The site on this acyl-CoA thioester hydrolase from Geodermatophilaceae poses a mixed chemical problem. Its strands offer greasy side chains and exposed backbone groups, with positively charged arginines close by. A binder has to cover the nonpolar surface while finding partners for the polar groups it takes away from water.

Target sequence: MQVPMRWSDMDAYGHVNNVVFLTYFEMARVDLFFDRASLEEQTGLRRGTVVAAHDVQYRLPVVYSRDPLDVQIWVSGIRAAAFTCHYELSDHGRRAVTGSTLLVPFDFAIERPRRLTPAEKAFLARYADEQPAD

Starting minibinder, 87 residues long: GLFYKVDQAVQKVNMAKVKDLDEHYAKALKLKKALESKFNVKVELDVDEPDRIAMNVTDNESGETAKYFVLFDEGVLVVVRSDGFNQ

Folding the sequences together gives this model.
């Protein structure tokens, strides 16, 4: 997906603040769970997940540009109660930031983790990718 | 803050392989003891659901509580903080 930068994303030194990349990754998850899935496929994922962990590798600095960033998202490790999202953020075709997020499906009404449904597992499997390993 | 450091310690056991629910419980108990040993906290485990152990970490000084779940997920221990930051 394409992610526009905002001038306010920059730190005092003119580079995208490291924490802001988590926001760009969140935008990619929102696109995956809300825009790509039909309402029938993943109503539980729309209600939310809880982040158990992030990993981020800052490979190249990113400076403001009117050109959007490219963020690729895919899934691995789909189990009964957790899955991992992976991201590759490219700036003008160069891989600048990579990361992953361990997600736990969660029922916020009762404040408890829940299991993925068969429909949710099938949806996530369409975006599963063992490649590339960094 | 105290809970920033507690979160870092919790992350060291995240994604650990566990062969069964007995090993899962043993790791949850070891985590409780490690946290109480390293920090001025009280850790309470609720094991009514052995595959979804609730872990409440209370700061003995402030009385603030962080809530975690220690999940047994197909041979993997997954820890998540229940006031999570996703979306």
């Amino acid at each position: 997906m394409q992610v526009p930068m905002r001038w306010s994303d920059m730190d005092a030194y003119g580079h995208v603040n490291n924490v802001v990349f988590l926001t760009y990754f969140e935008m990619a998850r929102v696109d995956l769970f809300f825009d790509r899935a039909s309402l029938e496929e993943q109503t539980g994922l729309r209600r939310g997940t809880v982040v158990a962990a992030h990993d981020v590798q800052y490979r190249l600095p990113v400076v403001y540009s009117r050109d959007p960033l490219d963020v690729q998202i895919w899934v691995s490790g789909i189990r009964a109660a957790a899955f991992t999202c992976h991201y590759e953020l490219s700036d003008h075709g160069r891989r600048a930031v990579t990361g992953s997020t361990l997600l736990v499906p969660f029922d916020f009404a009762i404040e408890r983790p829940r299991r993925l449904t068969p429909a949710e597992k099938a949806f996530l499997a369409r975006y599963a990718d063992e490649q590339p390993a960094d | 803050g105290l809970f920033y450091k507690v979160d870092q310690a919790v992350q060291k056991v995240n994604m650990a392989k566990v062969k069964d629910l007995d090993e899962h419980y043993a790791k949850a108990l070891k985590l409780k003891k490690a946290l109480e040993s390293k920090f001025n906290v009280k850790v309470e485990l609720d094991v009514d659901e052995p595959d979804r152990i609730a872990m409440n970490v209370t700061d003995n000084e402030s009385g603030e509580t962080a809530k975690y779940f220690v999940l047994f997920d197909e041979g993997v221990l997954v820890v998540v903080r229940s006031d999570g930051f996703n979306q």

Every structure here is predicted, and every change in binding is a computational model's judgement of that structure, with nothing measured.

At the start, binder F69, L71, V78 and V80 cover a patch formed by target V50, A52, A82, V104, F106 and P113. Binder E49, D51 and D73 form salt bridges with target R112, R115 and R79, respectively. Each candidate makes one or more swaps in the binder and is compared with the parent sequence, meaning the best design so far.

## Candidate 1

With N14Q, E49S, L71Y and V80L, the design ranks worse. Binder S49 keeps only a hydrogen bond to target R112, where glutamate made a salt bridge. The larger Y71 leaves target V104 for F106, R112 and the backbone of E111, while binder L80 also reaches F106. The binder shifts, and its D51 trades target R115 for R112. Extra bulk may be displacing it, though no swap is isolated.

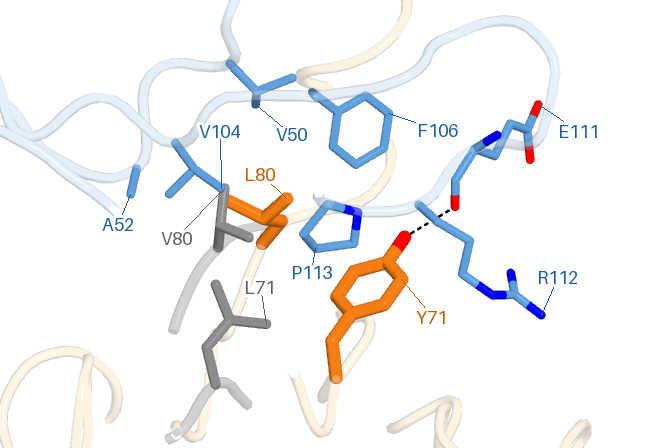
Binder swaps V80L and L71Y near target V104, F106 and P113, with old side chains gray, new ones orange and target residues blue. These views use one predicted model apiece and draw its polar contacts as dashes; the discussion ignores those that don't recur across predictions.

## Candidate 2

D51Y, V76Y, V80L and R81V together rank far worse. The model cannot place this binder reliably, so only the old contacts offer clues. Tyrosine cannot replace the salt bridge from binder D51 to target R115, and the larger residues at binder positions 76 and 80 may crowd the interface.

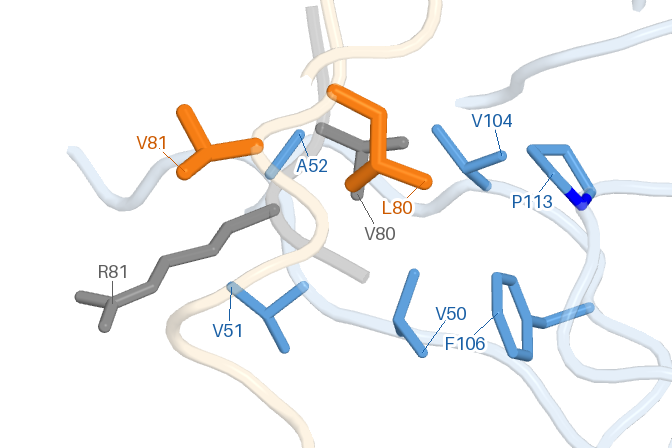
Binder swaps V80L and R81V beside target V50, A52 and V104.

## Candidate 3

The combination of N14L, E49Q and V78M ranks worse. Binder L14 remains at the fringe of the site, while M78 extends to target L102. Neutral Q49 reduces the salt bridge with target R112 to a hydrogen bond, and binder D73 loses its bridge to target R79. The added nonpolar contact apparently fails to repay the lost charge pairing.

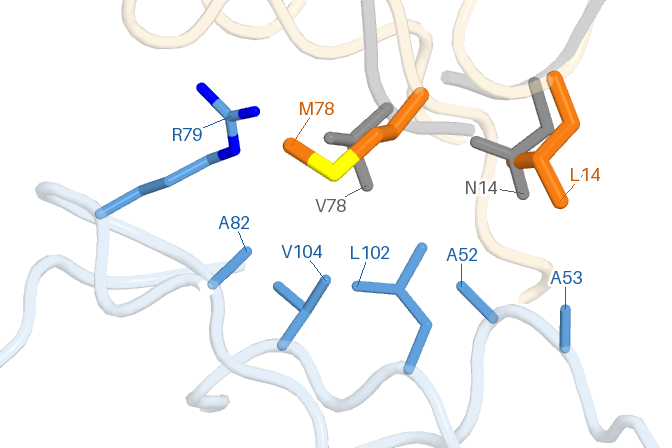
Binder swaps V78M and N14L near target A52, A82 and L102.

## Candidate 4

This candidate carries D51M, R52N, L71R and N86I, and ranks far worse. No dependable complex emerges. In the parent sequence, L71 rests on target V104 and P113, a nonpolar setting that probably suits a charged arginine poorly. Removing the acid that pairs with target R115 may add to the cost.

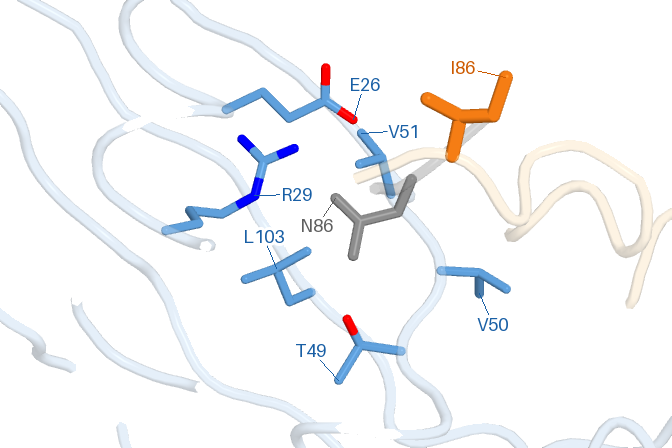
Binder swap N86I beside target T49, V50 and V51.

## Candidate 5

D73A alone ranks worse. Binder D73 forms a salt bridge with target R79 and hydrogen bonds to the backbone of target A80, A81 and A82. A carboxylate suits such a loop because it can accept bonds from backbone NH groups while balancing a nearby positive charge. Alanine's methyl group does neither, which plausibly explains why the binder's placement becomes uncertain.

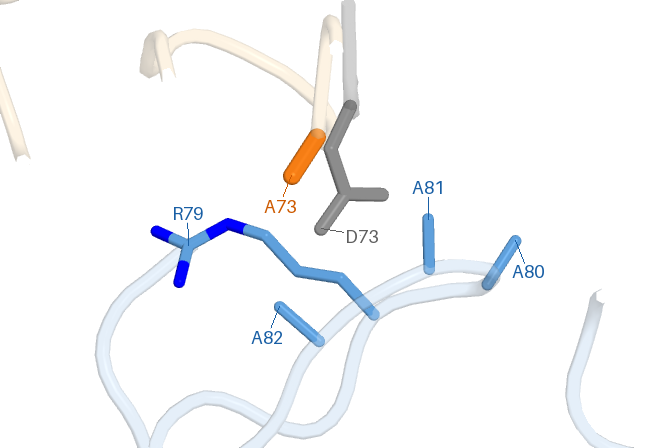
Binder swap D73A at target R79, A80, A81 and A82.

## Candidate 6

Swapping in L71E, D73E and E74D makes the design rank far worse, with no trustworthy bound structure. Binder positions 73 and 74 keep their charge but change their reach, which could spoil the fit to the target loop around R79. Binder E71 also puts an acid where leucine covered nonpolar surface.

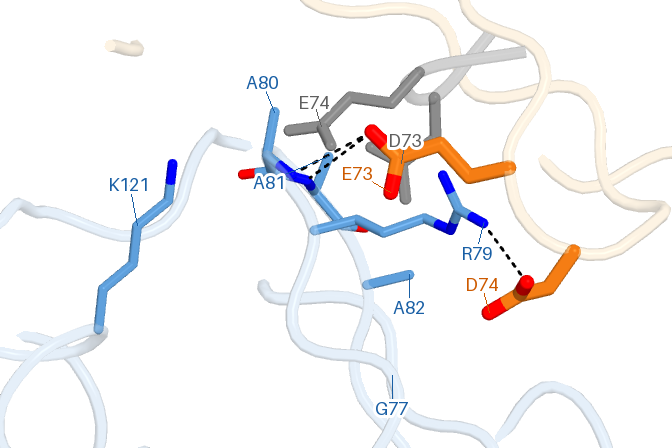
Binder swaps D73E and E74D near target R79, A80, A81 and A82.

## Candidate 7

F69P, E74K, R81V and N86H rank far worse as a set, and the new contacts cannot be read with confidence. Proline removes the ring that lay against target F106, R112 and P113, and lacks the backbone NH used in strand pairing. Binder K74 brings positive charge toward target R79. Either could contribute.

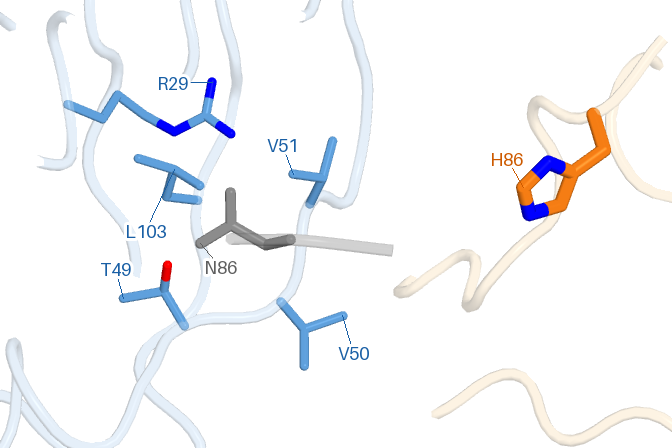
Binder swap N86H, overlaid on the parent's pose, near target T49, V50 and V51.

## Candidate 8

A design bearing D51P, F69V, E74D and V78M also ranks far worse. Its docking is uncertain. Binder P51 has no charge to offer target R115, and V69 is probably too short to cover target F106 and P113 as phenylalanine does, but the effects cannot be separated.

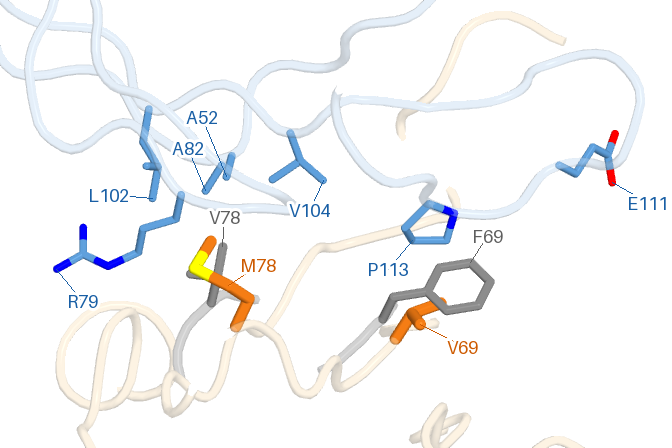
Binder swaps V78M and F69V with target A82, L102, V104 and P113.

## Candidate 9

Q87K leaves the ranking about the same. The binder's last residue gives up a backbone hydrogen bond to target E26, lies against that residue instead, and bonds through its backbone to target R29. A chain end can often rearrange cheaply, and this looks like an even trade. The parent sequence keeps Q87.

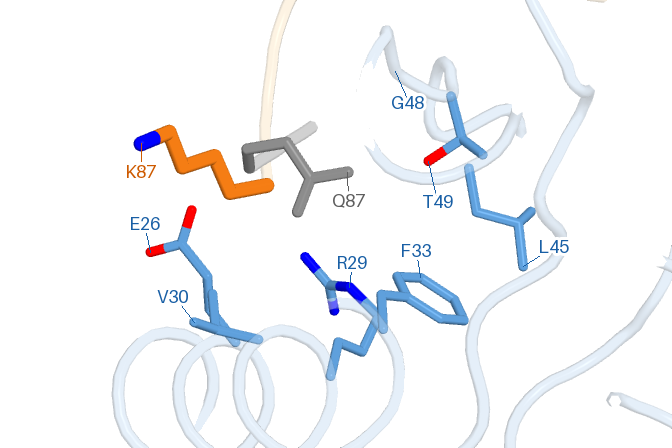
Binder swap Q87K near target E26 and R29.

## Candidate 10

With M15V, the candidate ranks about level with the parent sequence and is set aside. Binder methionine rests on target L102, which the shorter valine only grazes. Meanwhile binder D48 replaces E49 as the partner of target R112. The methionine contact seems to contribute little.

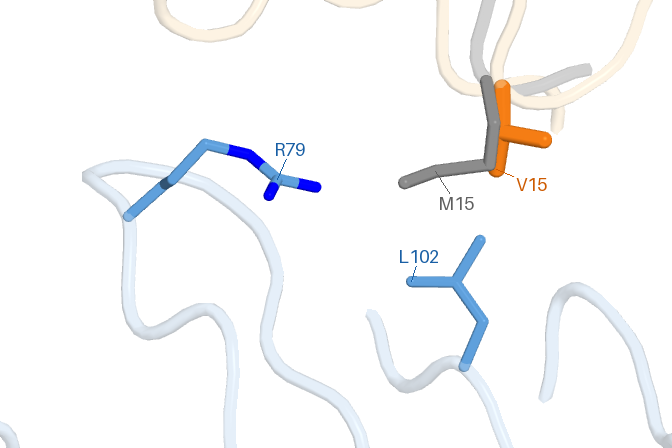
Binder swap M15V with target L102 and R79.

## Candidate 11

V80I makes no real difference to the ranking. Isoleucine keeps valine's contacts with target V50, A52 and V104 and adds target F106. Touching more surface brings no evident reward here, suggesting that this position has little need of extra bulk. Valine stays.

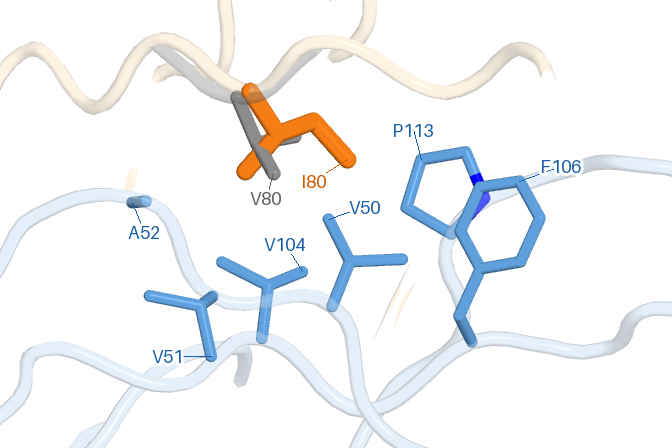
Binder swap V80I among target V50, A52, V104 and F106.

## Candidate 12

Together, E49S, R52P and D73L rank worse, and the bound arrangement is unresolved. Leucine resembles aspartate in shape but cannot reproduce its polar bonds to the target loop around R79. The swaps also remove the acid paired with target R112 and put proline into a binder strand, so several causes are plausible.

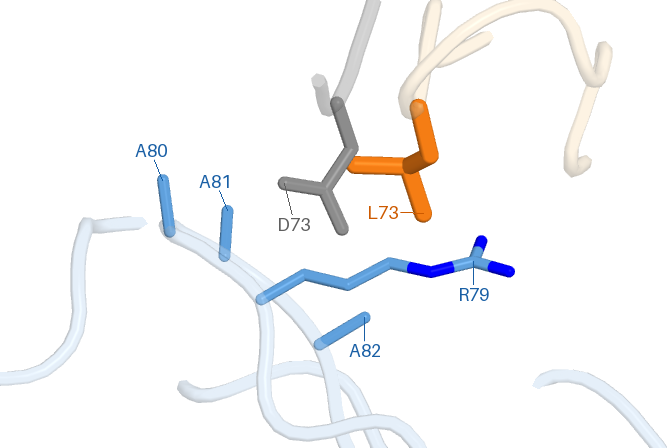
Binder swap D73L at target R79, A80, A81 and A82.

## Candidate 13

On its own, N14Q ranks better. Binder N14 only brushes target A52, A53 and L102. Glutamine, longer by a methylene, hydrogen bonds to the backbone of A52 and settles against L102, so reach is the likely advantage. Binder D48 also takes over target R112 from E49.

The same swap appears in candidate 1, where its companions apparently outweigh it. Q14 now enters the parent sequence.

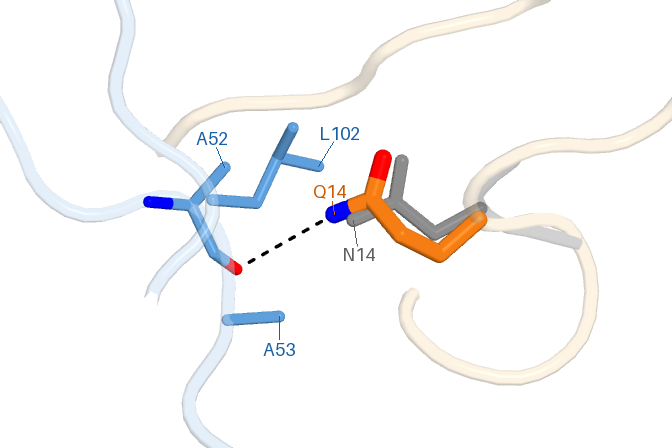
Binder swap N14Q beside target A52, A53 and L102.

## Candidate 14

D73M, V78E and V79M rank far worse than the new parent sequence, and yield no reliable complex. The binder again loses the aspartate that grips the target loop, while E78 introduces charge where valine met target A82. Binder V79 hardly meets the target, so any effect of that swap may be indirect.

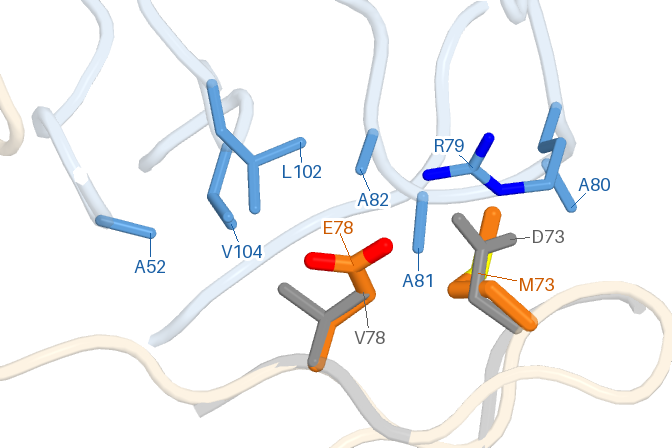
Binder swaps D73M and V78E, overlaid on the parent's pose, near target R79, A81 and A82.

## Candidate 15

The set L2S, M15G, F69H and V80A ranks better. Binder position 2 has no lasting contact before or after, and G15 gives up target L102. Binder H69 lies against target F106 and P113, where the parent's phenylalanine meets R112 and P113. Binder A80 keeps target A52 and V104 but releases V50.

Elsewhere, binder D48 and V76 come to rest on target R112 and R79, respectively, and binder N86 bonds to the backbone of target V51. Smaller side chains may let the surfaces seat more closely, though no single swap can take the credit. All four are carried forward.

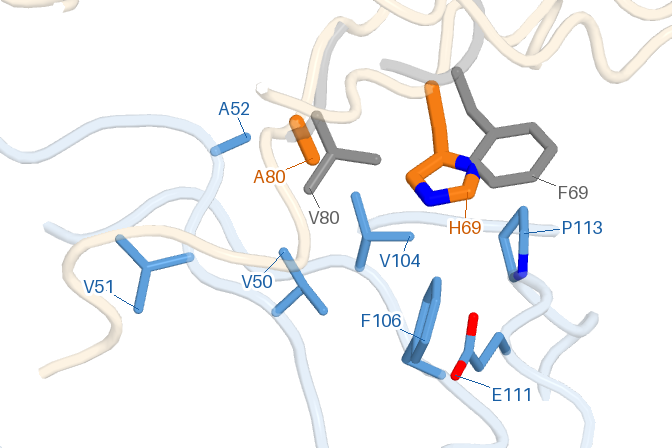
Binder swaps V80A and F69H with target A52, V104, F106 and P113.

## Candidate 16

After R52S, V76S and R81G, the design ranks far worse. Binder R52, despite sitting near the like charge of target R112, lies on target P113 and bonds to its backbone; serine loses that hold. Binder S76 hydrogen bonds to target R79, and G81 stays marginal.

Although binder F85 gains target A52, binder L71 leaves target V104 and D73 loses its bonds to the backbone of target A80 and A82. The damage seems to spread well beyond the swapped positions.

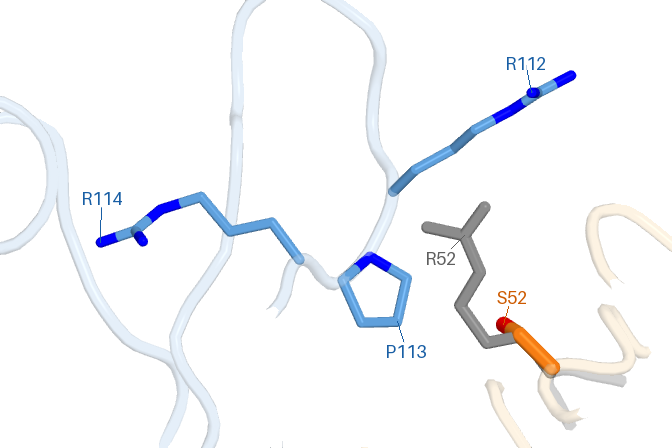
Binder swap R52S near target R112, P113 and R114.

## Candidate 17

R52Y, L71F, E74Q and V76W give a candidate that ranks far worse. Binder Y52 lies against target R112 and P113 but lacks arginine's backbone hydrogen bond. Binder F71 adds target A81, while Q74 and W76 preserve the earlier contacts. However, binder D48 parts from target R112, and binder V78 from target A82. The bulky rings may prop the surfaces apart.

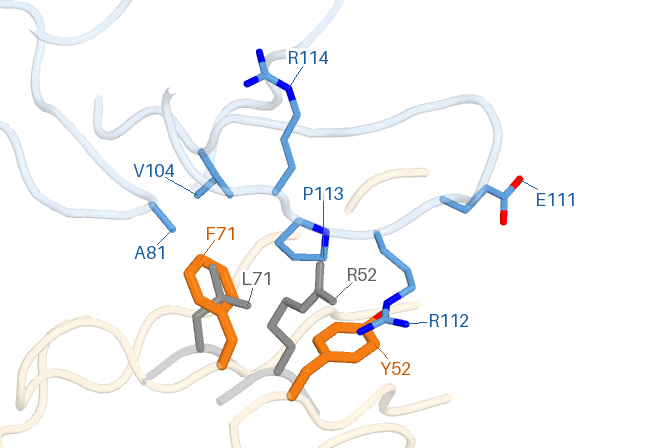
Binder swaps L71F and R52Y with target A81, V104, R112 and P113.

## Candidate 18

With K38E, V47K and D48A, the design ranks better. Binder positions 38 and 47 have no persistent target contact in either form, and A48 loses aspartate's packing and salt bridge with target R112. The contacts do not explain this gain; an effect on the binder's own fold or loop shape is possible. All three swaps join the parent sequence.

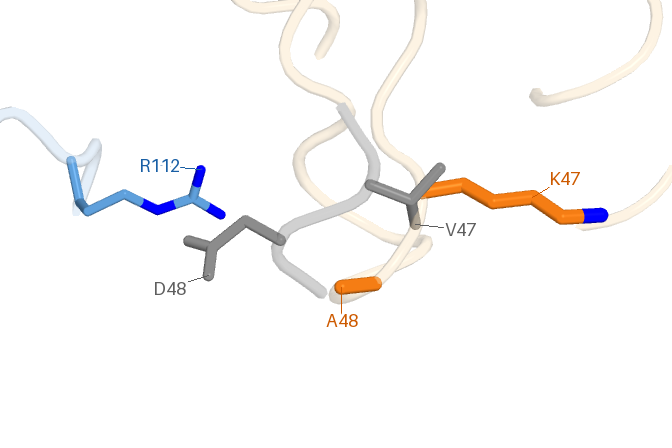
Binder swaps D48A and V47K near target R112.

## Candidate 19

Q14N, R52M, H69F and F85L rank far worse in combination. Binder N14 slips back to a glancing touch on target L102, and M52 keeps target P113 without bonding to its backbone. Binder F69 adds target R112, while L85 loses the contact phenylalanine made with target L22. The salt bridge from binder K67 to target E111 is among the other losses. Undoing the helpful N14Q probably accounts for part of the drop.

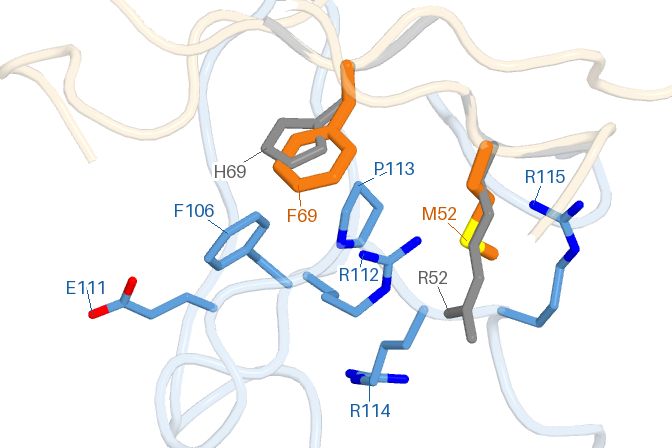
Binder swaps H69F and R52M near target F106, R112 and P113.

## What the predictions favor

The best design is candidate 18, which ranks far better than the start and has a confidently predicted interface. It carries L2S, N14Q, M15G, K38E, V47K, D48A, F69H and V80A.

Final sequence: GSFYKVDQAVQKVQGAKVKDLDEHYAKALKLKKALESEFNVKVELDKAEPDRIAMNVTDNESGETAKYHVLFDEGVLVVARSDGFNQ

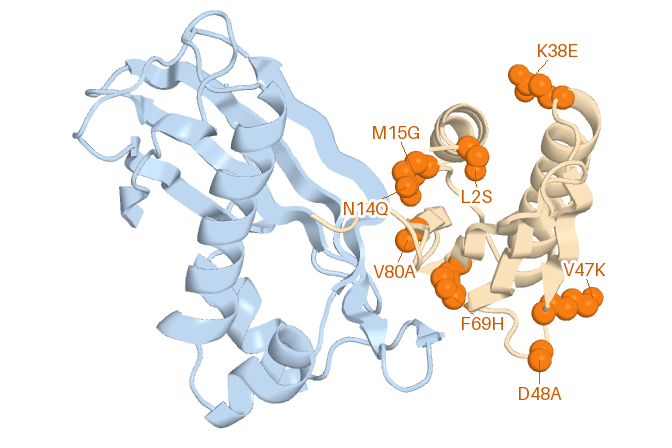
The final complex, with the target pale blue, the binder pale orange and side chains that differ from the start as orange spheres.

The predictions favor polar side chains of the right length to meet the target's backbone. The clearest evidence comes from single swaps: aspartate at binder position 73 suits the target loop from R79 to A82, and glutamine at binder position 14 reaches target L102. Binder R52, bonded to the backbone of target P113, and binder E74, against target R79 and A80, also look worth keeping, though they are only changed alongside other positions.

Over the nonpolar patch, the model prefers modest bulk. The best binder sets H69 against target F106 and P113, L71 against target V104 and P113, V78 against target A82, and its own A80 against target A52. Around them, binder E49, D51 and K67 pair with target R112, R115 and E111, and binder F85 rests on target L22. Binder positions 15 and 87 appear more forgiving.

The predictions argue against replacing binder D73 and, with the caution that combined swaps require, against charges at binder positions 71 and 78, large rings at 71 and 76, prolines in the binder's strands, and removal of the acids at 49 and 51.